Scientist: The target is a SiaC family regulatory phosphoprotein domain-containing protein from Cytophagales, possibly just one domain of it. Its sequence is: MNSLYIDKETYTPFIHFNTTNNHFQISGESSSEDSNNFYNPVLTWLDNYLANDRRSIKFDIYISYYNTHSSQVVFQILDKMNSHAMKQHVSVDVNWHVGILDVDMKEDGEDFKEDFTALKFNILETQEA

We start from a 63-residue minibinder: NVAERRARSLNKLAEFGLKNGDLPFTARVLELLESIFEEAGFPPSDPAVVQARSIRRRLEAAQ

A model of the two together, with the target as the first chain:
Amino acid sequence: MNSLYIDKETYTPFIHFNTTNNHFQISGESSSEDSNNFYNPVLTWLDNYLANDRRSIKFDIYISYYNTHSSQVVFQILDKMNSHAMKQHVSVDVNWHVGILDVDMKEDGEDFKEDFTALKFNILETQEA
Amino acid sequence: NVAERRARSLNKLAEFGLKNGDLPFTARVLELLESIFEEAGFPPSDPAVVQARSIRRRLEAAQ
Repeated sequence: MNSLYIDKETYTPFIHFNTTNNHFQISGESSSEDSNNFYNPVLTWLDNYLANDRRSIKFDIYISYYNTHSSQVVFQILDKMNSHAMKQHVSVDVNWHVGILDVDMKEDGEDFKEDFTALKFNILETQEA
Repeated sequence: NVAERRARSLNKLAEFGLKNGDLPFTARVLELLESIFEEAGFPPSDPAVVQARSIRRRLEAAQ
């Protein structure tokens, strides 16, 4: 299955789900009011990938800000990953990268970690300038 | 206190899903909420439980 690659835009994040090495990443800000058009192809791609692949996944998430609809989509992505890890006995490592001063995003990461217990979910704090 | 914060966040997501007509997502969020209520021992009168029950009734009416 071909990798998914989407360039970062002003209100939508960079997405690279690399199937060569099974390293998936989402990076940047997710604040578009047109989130369905942006994320529906991503969710469809992910459903097809998870139906046909059993390799371990490393998922790095660098979201600096997201609106409510984007947080719903992140929930849906993680729920699909969690179900995949549980049902297919696949290792899914999730690294939630958060700026050390970003209390809200850290709390969200902690919440997702508690929600999705089949994931190896790591909250990684980074120094921001 | 952690469980209370998470319940408020999930209720917000469920309300959002219901308002936008995403019924499968709303149902999935409610399943997680109901699991939290059971595990953390929320009383039936807790505002988070009352809200989640309201969302579920509206979800069922929309199906």

What is the site like?

Colleague: It is helical. One stretch of the target presents Thr68, His69, Gln72, Phe75, Gln76 and Asp79, and another is rich in acids, including Glu107, Asp111, Glu114 and Asp115. The binder faces them with its first two helices and the connecting loop. All structures here are models, and every effect on binding is predicted from them, not measured.

Scientist: With the starting design as the baseline, what does Arg5→Lys do?

Colleague: Predicted binding is weaker. In the binder's first helix, Arg5 rests against target Glu107 and forms a salt bridge with Asp111. Lysine keeps the charge but pairs with Glu107 instead, which suggests that arginine's longer reach to Asp111 matters.

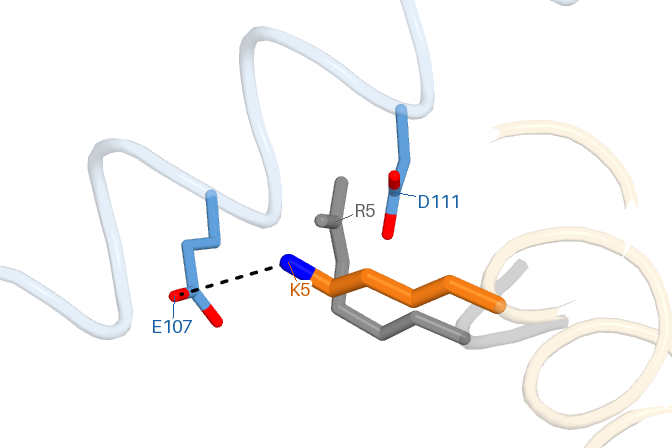
Arg5→Lys near target Glu107 and Asp111, with the old side chain in gray, the new one in orange and target residues in blue. Here and below, any dashes link polar atoms that lie close in one sampled model; the text counts only contacts that most of the models share.

Scientist: What about Leu13→Lys?

Colleague: It ranks far worse. Leu13, also in the first helix, lies against target Gln72 and Phe75, whereas the lysine variant has no reliable docked position. A charge is probably costly where a nonpolar side chain covers an aromatic ring.

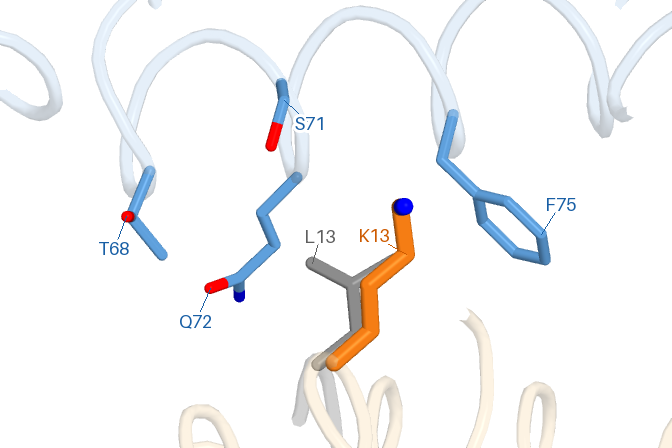
Leu13→Lys with target Thr68, Ser71, Gln72 and Phe75.

Scientist: And Asn11→Phe?

Colleague: That variant outperforms the baseline in silico and replaces it. Neither side chain at this first-helix position touches the target consistently, so the contacts don't explain the gain. An effect on the binder's own fold is possible, but only a guess.

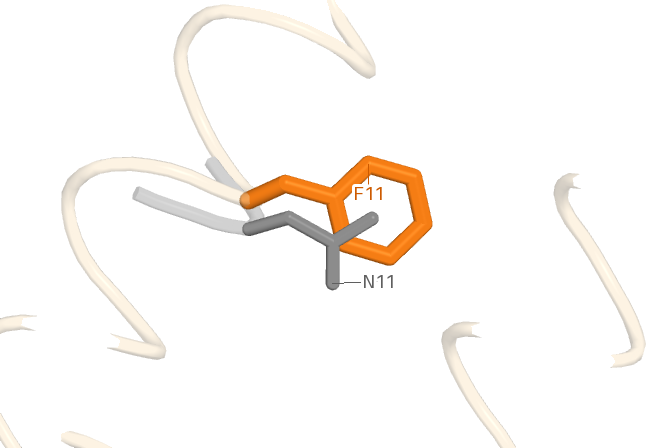
Asn11→Phe, with no target residue near enough to be drawn.

Scientist: With Phe11 in place, how does Val29→Glu fare?

Colleague: It is expected to reduce affinity sharply. Val29, in the binder's second helix, sits against target Phe75. With glutamate, the complex cannot be modelled with confidence, plausibly because a carboxylate would give up its water and find no charged partner on that ring.

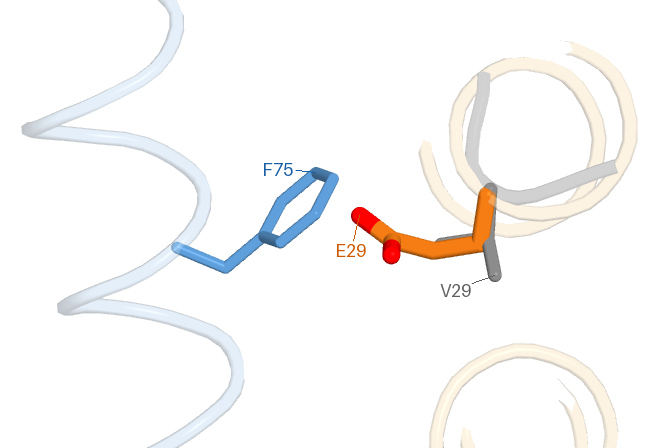
Val29→Glu beside target Phe75, with the variant superimposed on the earlier design's pose.

Scientist: What happens with Arg5→Phe?

Colleague: Predicted binding is much weaker. The salt bridge to target Asp111 disappears, and the ring only grazes that residue and Glu107. Binder Leu10 picks up a contact with target Asp115, but apparently this cannot replace the charge pair.

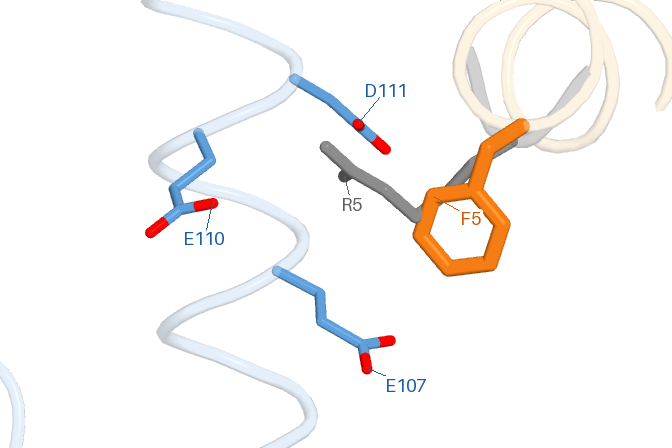
Arg5→Phe near target Glu107, Glu110 and Asp111.

Scientist: How about Asp22→Phe?

Colleague: The mutation is predicted to be very harmful. From the loop between the binder's helices, Asp22 makes a hydrogen bond to target Gln72. Phenylalanine still touches Gln72 but cannot accept that bond, so the polar pairing seems more valuable than simple contact.

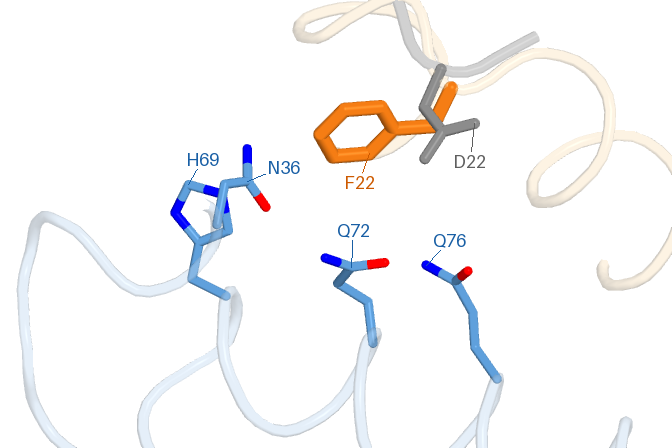
Asp22→Phe with target Asn36, His69, Gln72 and Gln76.

Scientist: What does Arg6→Ile give?

Colleague: A variant that ranks far worse. In the baseline, this first-helix arginine forms a salt bridge with target Asp115, lies along Glu114 and donates a hydrogen bond to its backbone. Isoleucine's side chain can make neither polar interaction, and no dependable binding arrangement emerges.

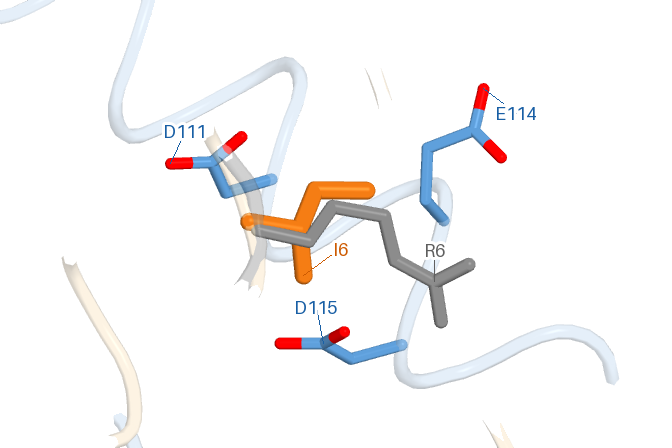
Arg6→Ile near target Asp111, Glu114 and Asp115, overlaid on the earlier design's pose.

Scientist: And Arg6→Leu?

Colleague: It also underperforms badly in silico, with its placement on the target uncertain. Leucine generally suits a helix better than isoleucine does, so the likelier problem for both is losing arginine's charge and reach toward Glu114 and Asp115.

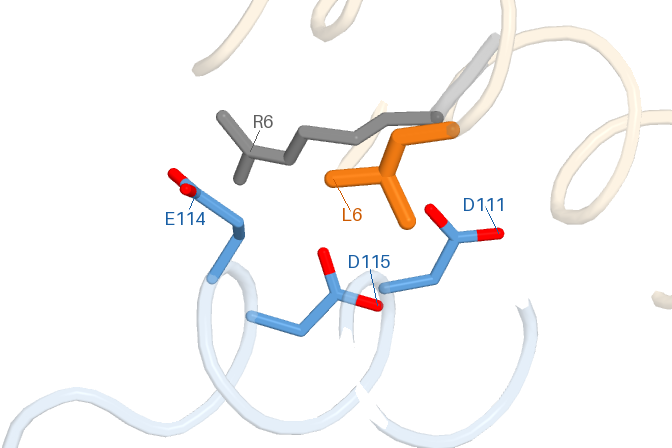
Arg6→Leu near target Asp111, Glu114 and Asp115, overlaid on the earlier design's pose.

Scientist: What is the prediction for Phe25→Asn?

Colleague: Much weaker binding. Phe25, in the second helix, spreads across target Gln72, Phe75 and Gln76. The asparagine variant yields no trustworthy complex. A small amide could in principle pair with the glutamines, but it probably cannot replace the ring's broad nonpolar surface.

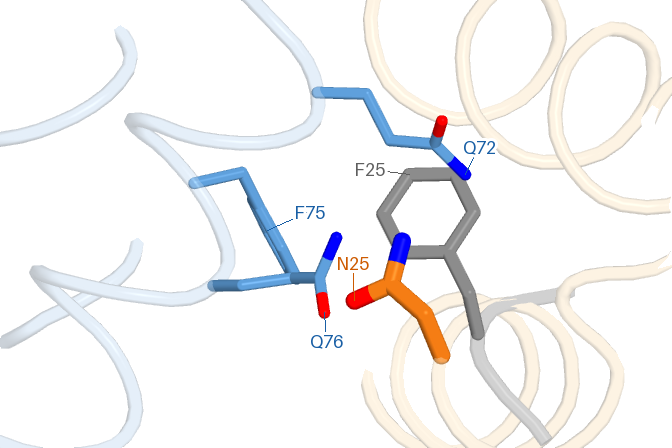
Phe25→Asn with target Gln72, Phe75 and Gln76.

Scientist: How does Val29→Tyr compare with the baseline?

Colleague: It ranks far worse. Valine's contact with target Phe75 gives way to an uncertain docking. Tyrosine can stack with aromatic rings, but it may be too large here. Taken with the glutamate result, this points to a compact, nonpolar side chain.

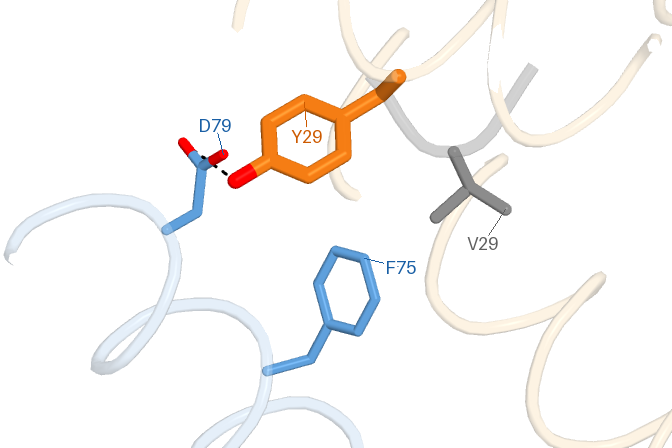
Val29→Tyr near target Phe75 and Asp79.

Scientist: What about Phe16→His?

Colleague: It is expected to enhance affinity, and it joins Phe11 in the baseline. Phe16, in the first helix, nestles against target Thr68, His69 and Gln72. Histidine keeps those contacts and adds hydrogen bonds to His69 and Gln72. The gain probably comes from a ring that fills similar space while satisfying polar neighbours.

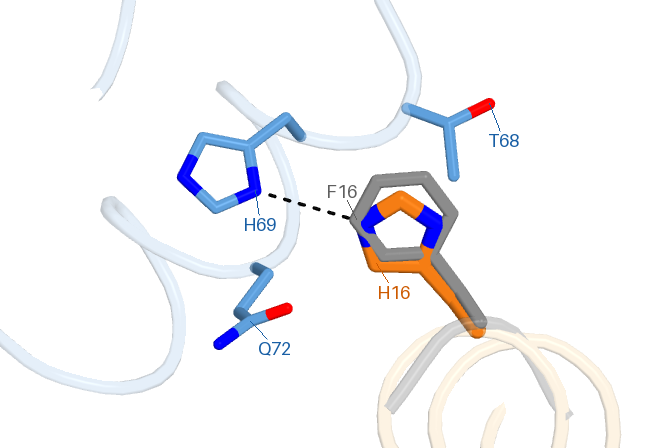
Phe16→His with target Thr68, His69 and Gln72.

Scientist: On that background, what does Leu32→Trp do?

Colleague: It is predicted to be highly harmful. Leu32, in the second helix, fits against target Phe75 and Asp115, between the two stretches of the site. With tryptophan the binder finds no convincing position, perhaps because the double ring crowds that space.

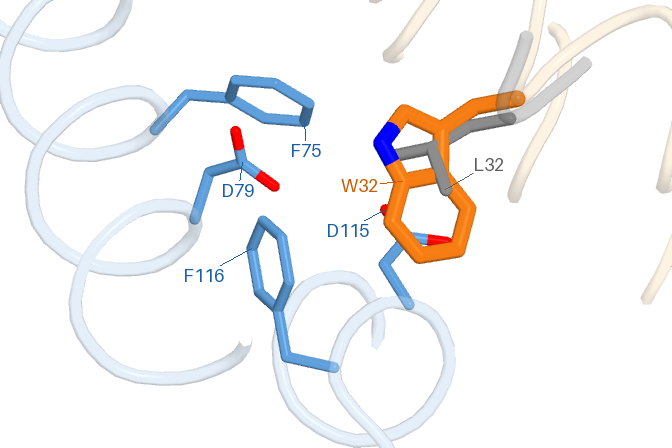
Leu32→Trp with target Phe75, Asp79, Asp115 and Phe116.

Scientist: And Arg5→Glu?

Colleague: Predicted binding is far weaker. Arginine's salt bridge to target Asp111 is lost, and glutamate makes no lasting contact with the target. Reversing the charge likely turns attraction to the acidic surface into repulsion.

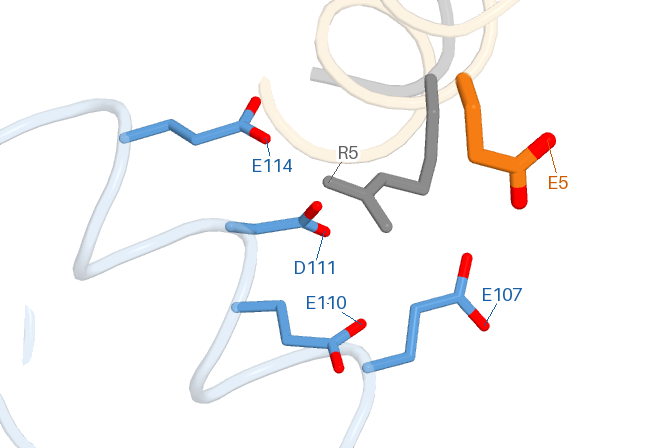
Arg5→Glu near target Glu107, Glu110, Asp111 and Glu114.

Scientist: How does Leu32→Met fare?

Colleague: It underperforms by a wide margin in silico. Methionine touches target Phe75 and Asp115 just as leucine does, so the contacts leave the drop unexplained. Since both methionine and tryptophan lose ground, leucine's particular branched shape may be what fits.

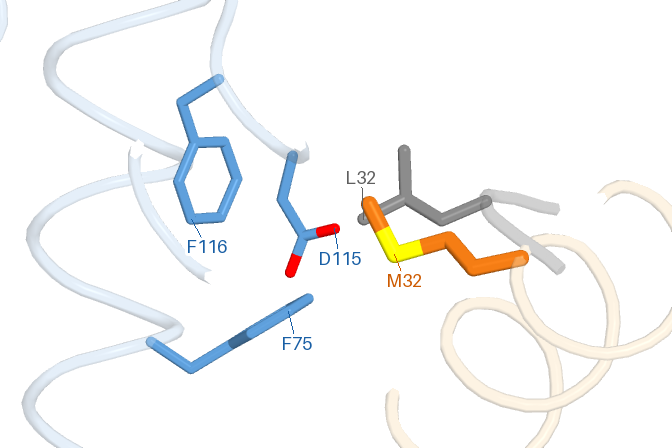
Leu32→Met with target Phe75, Asp115 and Phe116.

Scientist: What comes of Arg5→Thr?

Colleague: Affinity is expected to fall steeply. Threonine is short and neutral, and it loses the salt bridge to target Asp111 without gaining a stable contact. Lysine, the only replacement tried here that keeps the positive charge, is also the only one that avoids a large predicted loss.

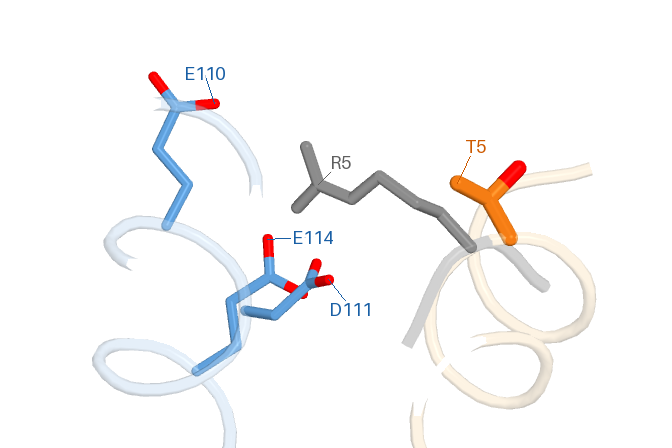
Arg5→Thr near target Glu110, Asp111 and Glu114.

Scientist: What about Arg6→Tyr?

Colleague: It ranks far worse. The baseline's Arg6 pairs with target Asp115, while the tyrosine variant has no well-defined bound position. Tyrosine offers length and a hydrogen-bond donor, but like isoleucine and leucine it lacks the positive charge this spot seems to need.

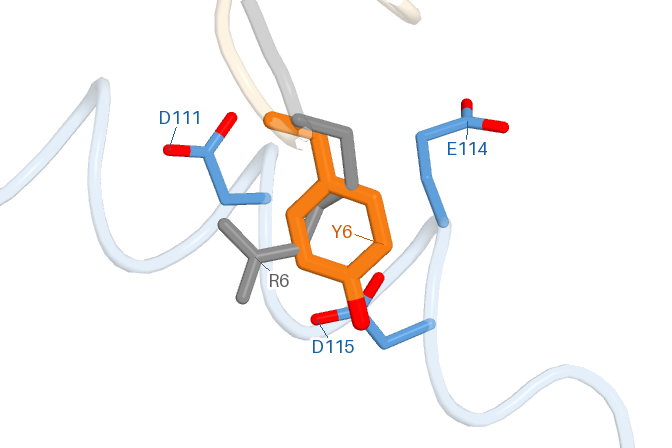
Arg6→Tyr near target Asp111, Glu114 and Asp115, superimposed on the earlier design's pose.

Scientist: What does Phe25→His do?

Colleague: Predicted binding is much weaker. Phenylalanine's fit against target Gln72, Phe75 and Gln76 is replaced by an unreliable model of the complex. The same swap is favorable at binder position 16, but there the ring faces polar residues. Here it also meets Phe75, which probably prefers a more hydrophobic partner.

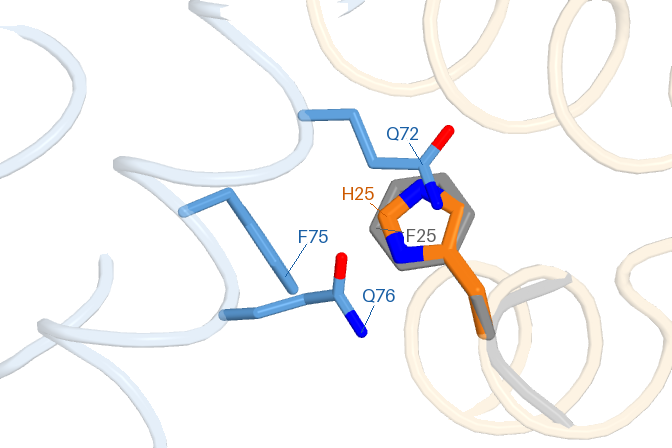
Phe25→His with target Gln72, Phe75 and Gln76, overlaid on the earlier design's pose.

Scientist: And Phe25→Arg?

Colleague: That is predicted to be severely harmful, and the docking is again uncertain. Arginine has ample size, but it brings a flexible, charged side chain to target Gln72, Phe75 and Gln76, none of which is acidic. All three replacements for Phe25 are more polar, which may be their shared weakness.

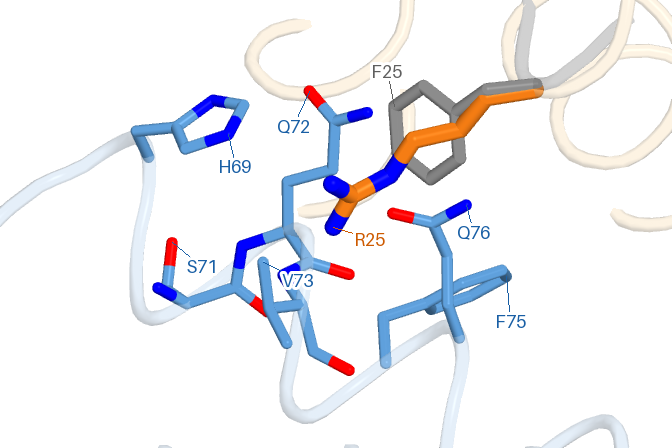
Phe25→Arg among target His69, Ser71, Gln72, Val73, Phe75 and Gln76, overlaid on the earlier design's pose.

Scientist: How does Ser9→Arg fare?

Colleague: It outperforms the baseline in silico and is kept. Ser9, in the first helix, makes a hydrogen bond to target Asp111. Arginine lies against both Asp108 and Asp111 and forms salt bridges with them. Its length and charge likely let it engage more of the acidic surface than serine can.

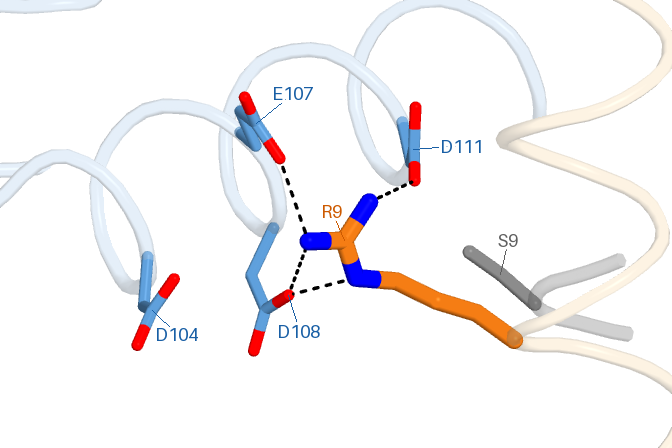
Ser9→Arg with target Asp104, Glu107, Asp108 and Asp111.

Scientist: Which design is best overall?

Colleague: The one carrying Ser9→Arg, Asn11→Phe and Phe16→His. It ranks far better than the start, and its interface is modelled with confidence. In this complex, binder His16 keeps its hydrogen bond to target His69, though the one to Gln72 no longer appears. The sequence is: NVAERRARRLFKLAEHGLKNGDLPFTARVLELLESIFEEAGFPPSDPAVVQARSIRRRLEAAQ

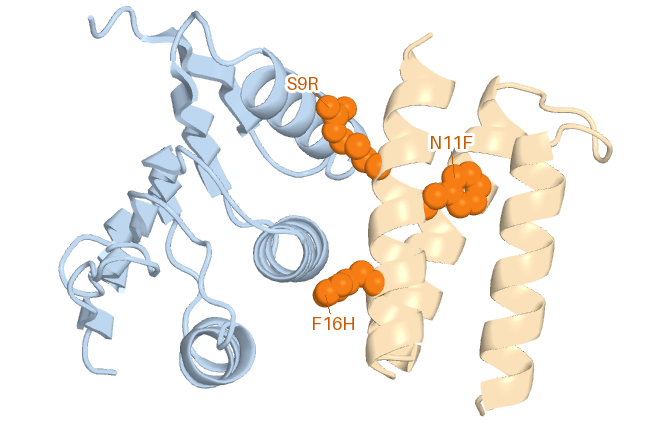
The whole final complex, with the target in pale blue, the binder in pale orange and the side chains that differ from the start as orange spheres.

Scientist: So what does this target want from a binder?

Colleague: The predictions favor long, positively charged side chains facing its acidic stretch. Binder Arg5 pairs with target Asp111, Arg6 with Asp115, and Arg9 with Asp108 and Asp111. On the other stretch, binder Arg28 pairs with target Asp79, though no variant tests it.

Around target Phe75, they favor closely fitting nonpolar side chains: the binder's Leu13, Phe25, Val29 and Leu32. Toward target His69 and Gln72, they favor hydrogen-bonding partners, namely binder His16 and Asp22. Phe11 is also preferred, for no reason visible at the interface.

They argue against removing or reversing the charges at binder positions 5 and 6, giving up the hydrogen bond at 22, putting polar or charged groups against target Phe75, and adding bulk at 29 or 32. At position 32, even a nonpolar substitute of similar size is predicted to weaken binding greatly.